# Reshaping a minibinder against a Rhodobacterales metal-binding protein

The target is a metal-binding protein from Rhodobacterales, or possibly one domain of it.

Target sequence: MRPEKGDAVISVCANCEGGVALYEALGALVGDEPLRLVPCMNACAQGGALAIREPGREAYLFGGVSAAMAPDLVTFLRLYRAAPKGRIEDARPMGALRHCLIGRIPA

Its site combines nonpolar strand residues, including A51, A59, L61, I102 and I105, with the positively charged R53. Loop segments at P39–A43 and P106–A107 offer backbone groups for hydrogen bonding.

The starting minibinder has 91 residues: GPNFINVIITDPKGEKYSIIIEADEDYVTEEDRQRMIELAKQGDIEGLKRFMERIADRPGKGKRAMAVWRLDSNNYPLPPPVIVVKFKNYQ

Folding the sequences together gives this model.
């Protein structure tokens, strides 16, 4: 289950507590997924901040994400890729990650 | 890449909102954010939408979108979004 390269970008806040560990855990699971460390912007009060964006698809912003949730993020990517316009209607398969959602921007 | 900013506001009736801004650096200033906060705190959702639309109409590249969601007691965003404002060429 490998998403199309270059379409979706996962941005992980480097300056949030645990952000580098989350980045490393994700990198180990997804391999060649477009994964970036970026400067933190006002979402760090909740711990690890992470955004997923693909042109034409819904953008997702999560906060309080730990490295232990990296497998849940892999599940998110599968659901995101399968969902029309990236809009995930059933978040239960994401486990603990589903509680970390802090915002969306509809497609 | 884009910057994401999130602000959580409670209005006088106790309704919570999440304001989400996806834009390149400097297109939404601190003054702009404070004005959005004031409007949301007053419960002036129509004014907030009009203000966000004015921001989206400003010249420049790198602006993406802004959204406002009602939140439940656990700060989870409740569909549908209250406001969605996109820069004209948002993708």
């Amino acid at each position: 289950m490998r998403p199309e390269k270059g379409d979706a970008v996962i941005s992980v806040c480097a300056n949030c507590e645990g952000g580098v560990a989350l980045y490393e855990a994700l990198g180990a699971l997804v391999g060649d997924e477009p994964l970036r460390l970026v400067p933190c912007m006002n979402a760090c009060a909740q711990g690890g901040a992470l955004a997923i964006r693909e042109p034409g698809r819904e953008a997702y912003l999560f906060g309080g994400v730990s490295a232990a949730m990296a497998p849940d993020l892999v599940t998110f990517l599968r659901l995101y890729r399968a969902a029309p316009k990236g809009r995930i209607e059933d978040a239960r398969p994401m486990g603990a990650l589903r509680h970390c959602l802090i915002g969306r921007i509809p497609a | 890449g884009p910057n994401f900013i999130n602000v959580i506001i409670t209005d006088p009736k106790g309704e919570k909102y999440s304001i989400i801004i996806e834009a390149d650096e400097d297109y939404v200033t601190e003054e702009d954010r404070q004005r959005m906060i004031e409007l949301a705190k007053q419960g002036d959702i129509e004014g907030l939408k009009r203000f966000m639309e004015r921001i989206a109409d400003r010249p420049g590249k790198g602006k993406r979108a802004m959204a406002v969601w009602r939140l439940d007691s656990n700060n989870y965003p409740l569909p549908p979004p209250v406001i969605v404002v996109k820069f004209k060429n948002y993708q």

All structures and binding effects here come from computation, not experiment. Each mutant is compared with the parent sequence, meaning the best design up to that point.

## 1. I8L

I8L, in the binder's first strand, is computed to be favorable. Isoleucine only grazes target Q46, whereas leucine packs against it. Binder F4 also gains packing with target M41, and binder N6 forms a backbone-to-backbone hydrogen bond with that same residue. Moving the side chain's branch point outward may let the strand settle closer to the target. This mutant becomes the parent sequence.

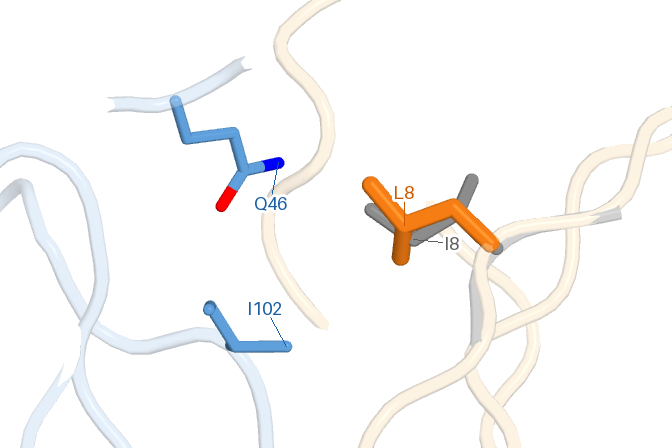
I8L near target Q46 and I102, with the old side chain gray, the new one orange and target residues blue. Each close-up shows one of several predicted models, with close polar atoms joined by dashes; some don't hold up in repeat predictions, and the text doesn't count them.

## 2. E22K

With E22K, in the second strand, predicted affinity is much lower. The glutamate packs against target R53 and forms a salt bridge with it, while the mutant cannot be placed reliably on the target. Lysine probably turns an attraction between opposite charges into repulsion.

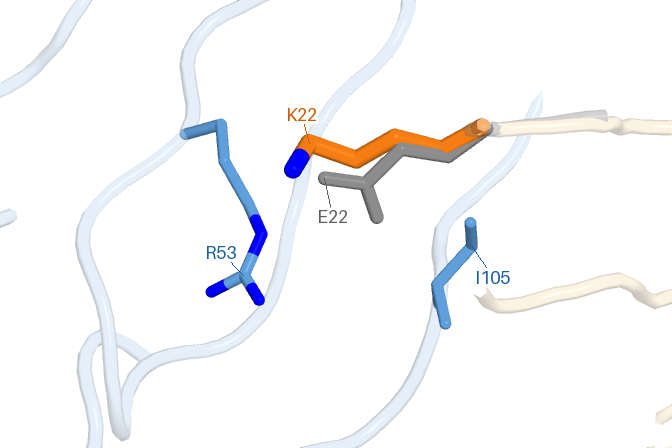
E22K overlaid on the parent's pose, with target R53 and I105.

## 3. P2K/N6D/P77Q

The predicted effect of P2K/N6D/P77Q is strongly negative. In the parent's first strand, P2 hydrogen-bonds through its backbone to target R36, while N6 bonds to target M41 and N42 and packs against L61 and I102. The binder's loop residue P77 rests on target L101, I102 and G103.

No dependable complex emerges for the mutant. A charged aspartate beside nonpolar residues could be costly, as could losing two rigid prolines, but these effects cannot be separated.

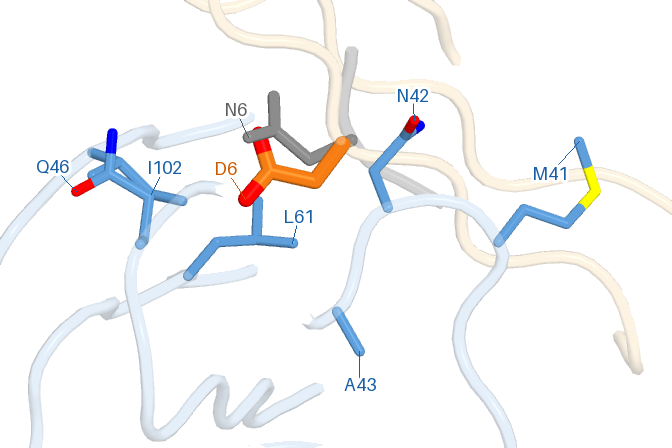
N6D among target M41, N42, A43, Q46, L61 and I102.

## 4. S18W

The second-strand mutant S18W is predicted to bind far worse. Serine makes only glancing contact with target I102, and with tryptophan the binding arrangement becomes uncertain. A light contact need not mean spare room: the large indole ring may simply not fit.

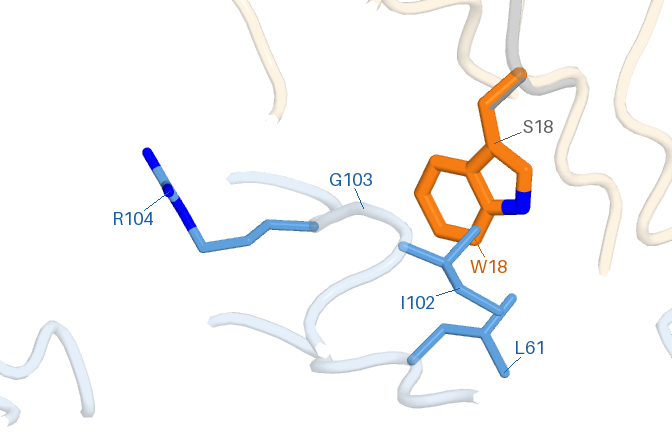
S18W overlaid on the parent's pose, with target L61, I102, G103 and R104.

## 5. G1L/I20V/A65Q

G1L/I20V/A65Q is computed to be highly unfavorable. The parent's terminal G1 brushes target R36, its second-strand I20 packs against target L61, G103 and I105, and its third-strand A65 also meets I105. The mutant has no trustworthy placement. Valine may leave a gap and glutamine may crowd a nonpolar contact, although no replacement is tested alone.

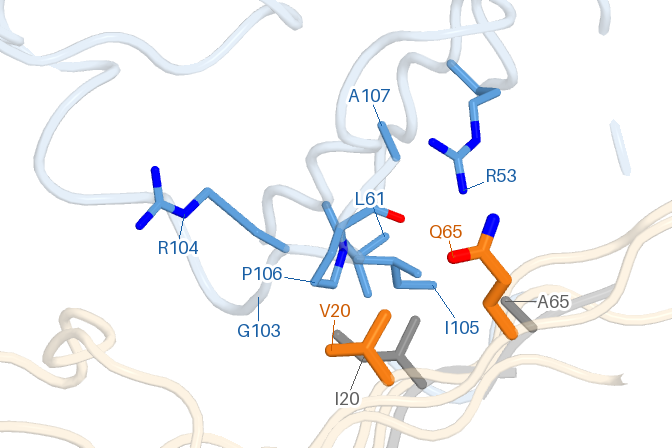
I20V and A65Q with target R53, L61 and G103–A107.

## 6. F4K

Predicted affinity is far lower for F4K, in the first strand. Phenylalanine lies against target M41, A51, R53 and A59, whereas the lysine mutant finds no convincing fit. It likely suffers both from losing the ring's broad nonpolar surface and from bringing positive charge near target R53.

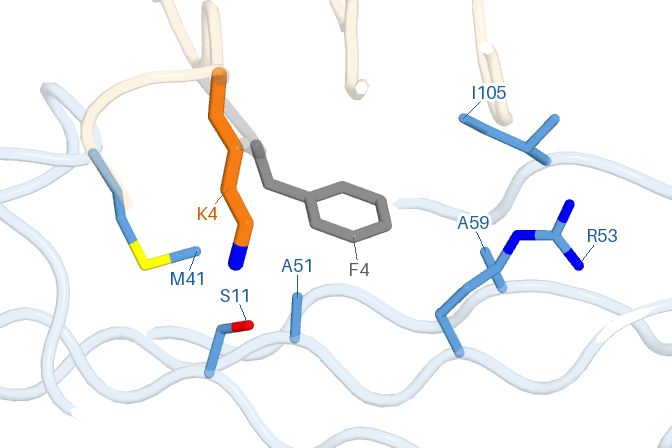
F4K overlaid on the parent's pose, with target M41, A51, R53, A59 and I105.

## 7. L8M/P81F

L8M/P81F is predicted to bind worse. In the parent, first-strand L8 packs against target Q46 and loop residue P81 just reaches target P106. The mutant's contacts cannot be assigned reliably. Flexible methionine may pack less neatly, or removing proline may loosen the loop.

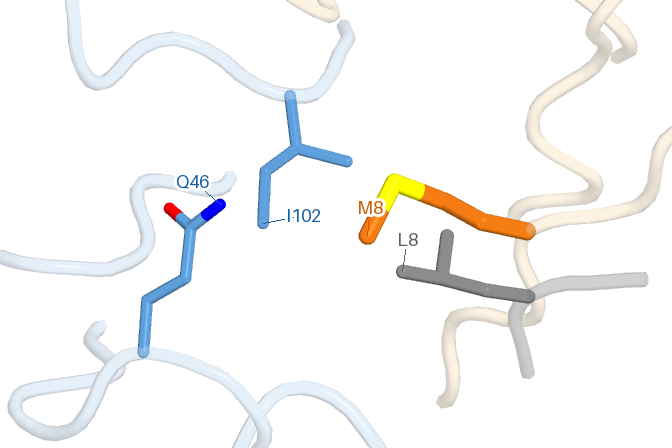
L8M with target Q46 and I102.

## 8. E22A

For E22A, the predicted effect is strongly negative. Alanine cannot supply the second strand's salt bridge to target R53, and the complex becomes poorly defined. Because a neutral replacement fares badly just as lysine does, the glutamate's own interaction appears to matter, beyond merely avoiding repulsion.

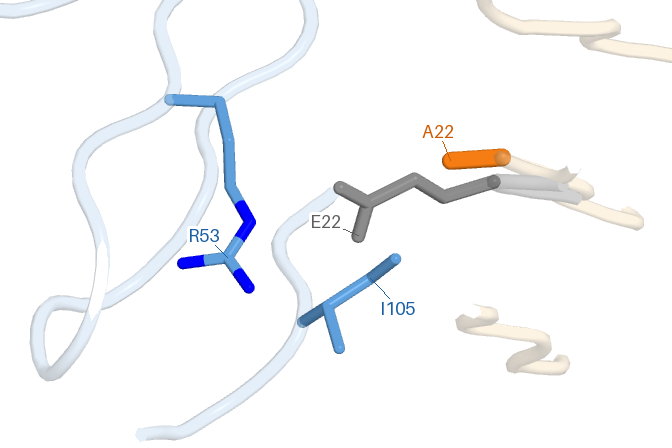
E22A overlaid on the parent's pose, with target R53 and I105.

## 9. F4K/I5W

The first-strand pair F4K/I5W is computed to be very unfavorable. It removes the ring that meets target M41, A51, R53 and A59, and enlarges a side chain that only skims target M41 and N42. No reliable binding mode results. F4K alone already causes a large predicted loss, so this shows only that tryptophan does not rescue it.

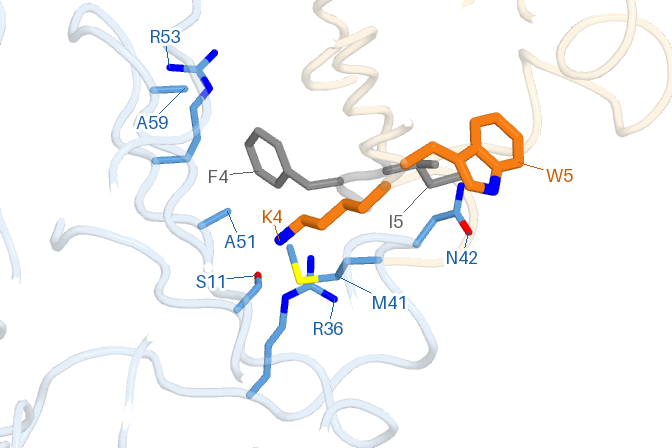
F4K/I5W overlaid on the parent's pose, with target M41, N42, A51, R53 and A59.

## 10. A23K

A23K, in the second strand, gives higher predicted affinity. Neither alanine nor lysine keeps a contact with the target. Elsewhere, binder N3 gains packing against target V38, while binder F4 loses its contact with target M41. The benefit may be indirect, and these contacts do not clearly explain it. A23K joins I8L in the parent sequence.

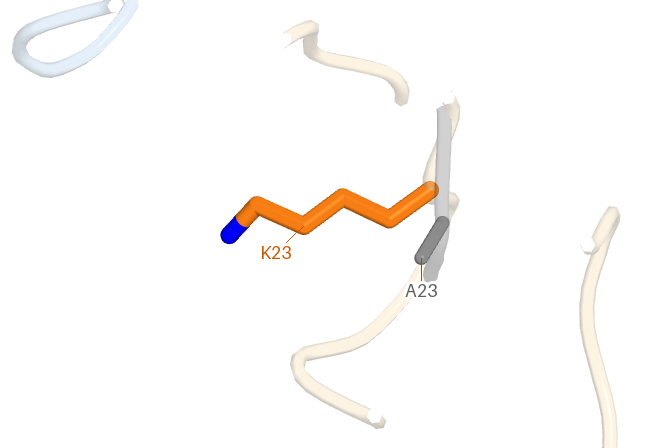
A23K, with no target residue close enough to be drawn.

## 11. I5V

The predicted effect of I5V is negative. In the current parent, this first-strand isoleucine packs against target M41, while valine makes only faint contact with M41 and N42. Both side chains are branched and suit strands, so the loss probably reflects valine's shorter reach.

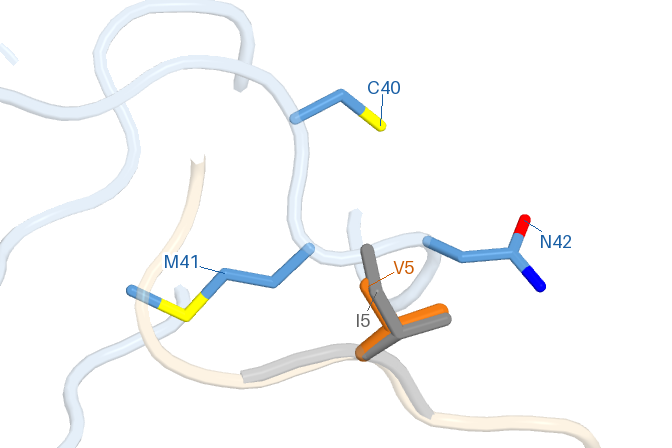
I5V beside target C40, M41 and N42.

## 12. M36I/R58K/K63M

M36I/R58K/K63M is predicted to bind better. These binder positions lie in the first helix, a loop and the third strand, respectively, and none holds a target contact before or after.

Elsewhere, the backbone of binder P2 gains a hydrogen bond to target R36, and binder S18 gains one to the backbone of target I102. Binder I5 loses its packing with target M41, and binder R64 comes near the like-charged target R53. The new bonds may outweigh these costs, but no single replacement can be credited. All three enter the parent sequence.

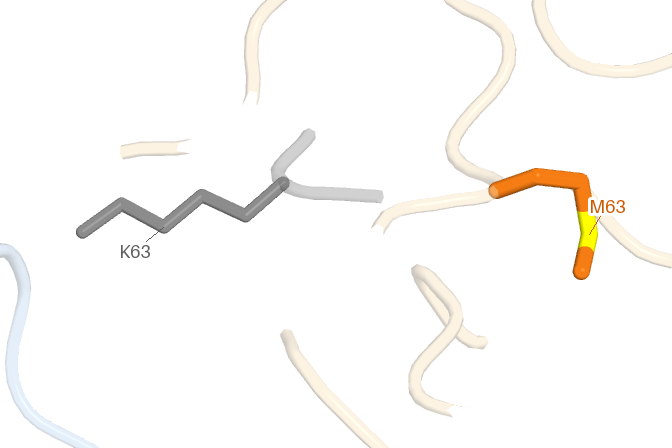
K63M, with no target residue near enough to appear.

## 13. R33L/R64E/A67V

Predicted affinity is much lower with R33L/R64E/A67V. The parent's R33, in the first helix, hydrogen-bonds to the backbone of target C40. In its third strand, R64 sits near target R53 and A67 packs against target I105.

The mutant's position on the target is unresolved. Leucine cannot make arginine's hydrogen bond, and valine may be too bulky. R64E would be expected to relieve repulsion, but its own effect is hidden in the combination.

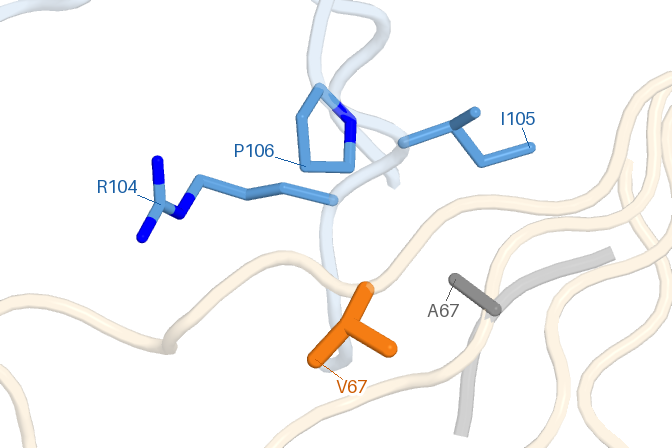
A67V overlaid on the parent's pose, with target R104, I105 and P106.

## 14. R64S/N75D

R64S/N75D is computed to be favorable. Serine removes the third strand's positive charge near target R53, and aspartate gives up a marginal loop contact with target L101. Neither new residue engages the target consistently.

Reduced repulsion is a plausible explanation, which would suggest that the previous mutant suffers from its other replacements. However, R64S is not isolated from N75D. Both pass into the parent sequence.

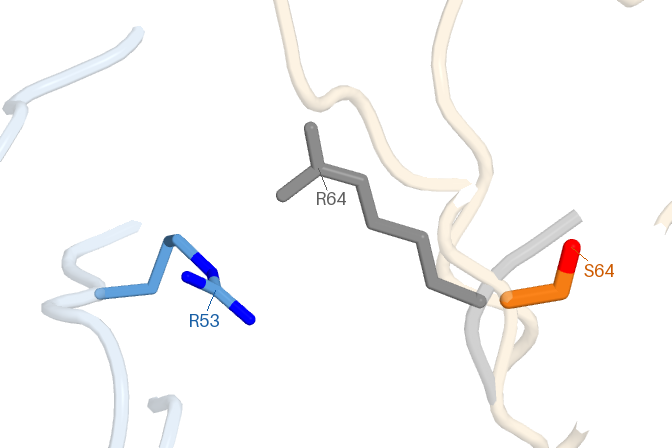
R64S with target R53.

## 15. E22D/Y90R

E22D/Y90R is predicted to bind far worse. Both original residues engage target R53: second-strand E22 through its salt bridge, and loop residue Y90 through a hydrogen bond. The mutant yields no credible complex. Aspartate keeps the charge but may fall short, while arginine may repel target R53. Either or both could be responsible.

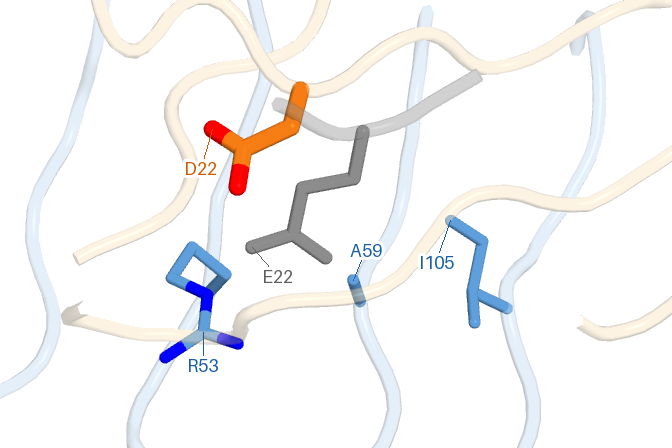
E22D overlaid on the parent's pose, with target R53, A59 and I105.

## 16. Q91R

Q91R, at the end of the binder's terminal loop, has a strongly negative predicted effect. Glutamine hydrogen-bonds through its backbone to target R53, while the mutant's contacts are uncertain. Arginine has the same backbone groups, so its charge or bulk near target R53 is the likelier problem.

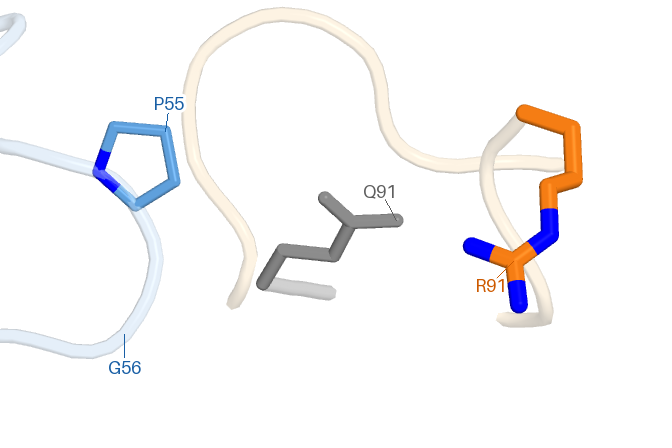
Q91R overlaid on the parent's pose, with target P55 and G56.

## 17. G1M

With G1M, at the binder's N-terminus, predicted affinity is essentially unchanged. Methionine packs against target R36, which glycine hardly reaches. The cost of ordering a flexible chain end may cancel the added contact. The parent sequence keeps glycine.

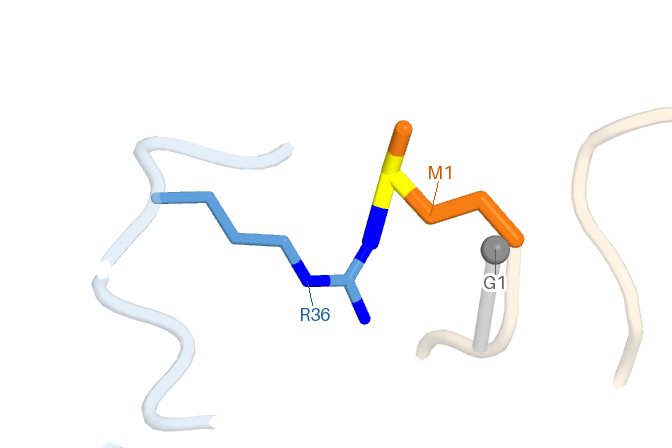
G1M beside target R36.

## The resulting design

The best design carries I8L/A23K/M36I/R58K/K63M/R64S/N75D and is predicted to bind far better than the starting minibinder, with a confidently modelled interface.

Final sequence: GPNFINVLITDPKGEKYSIIIEKDEDYVTEEDRQRIIELAKQGDIEGLKRFMERIADKPGKGMSAMAVWRLDSNDYPLPPPVIVVKFKNYQ

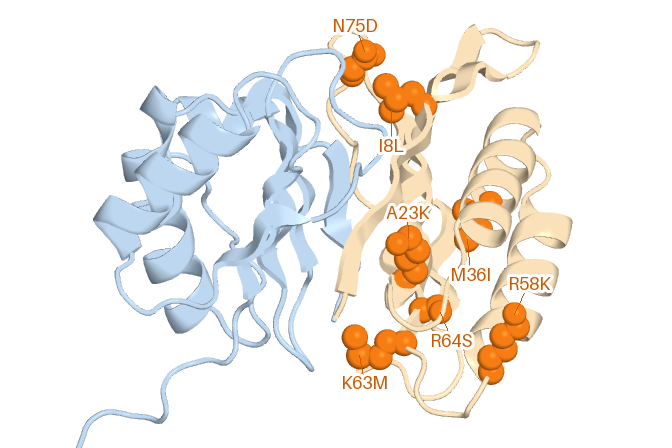
The final complex, with the target pale blue, the binder pale orange and side chains that differ from the start as orange spheres.

## What this target wants from a binder

The predictions favor a negatively charged partner for target R53. Binder E22 fills that role, supported by hydrogen bonds from Y90 and the Q91 backbone. They also favor well-fitted nonpolar side chains: aromatic F4 against target A51, A59, L61 and I105, branched I20 against target L61, G103 and I105, and small A65 beside target I105. The evidence is most direct for binder E22 and F4, since I20 and A65 are replaced only together. In the binder's first strand, leucine is preferred to isoleucine at position 8, and isoleucine to valine at position 5.

Around this core, binder N3, N6, S18, R33, W69 and K86 hydrogen-bond to the target's backbone in the model. Binder Y76 and P77 cover target L101, and binder V84 meets target P106. Several of these positions are never varied, so their ideal side chains remain unknown.

The predictions argue against new positive charge near target R53, particularly at binder positions 4, 22 and 91, and against a bulky ring at position 18. They favor preserving the central contacts while exploring the positions around them, since most retained replacements make no lasting contact with the target themselves.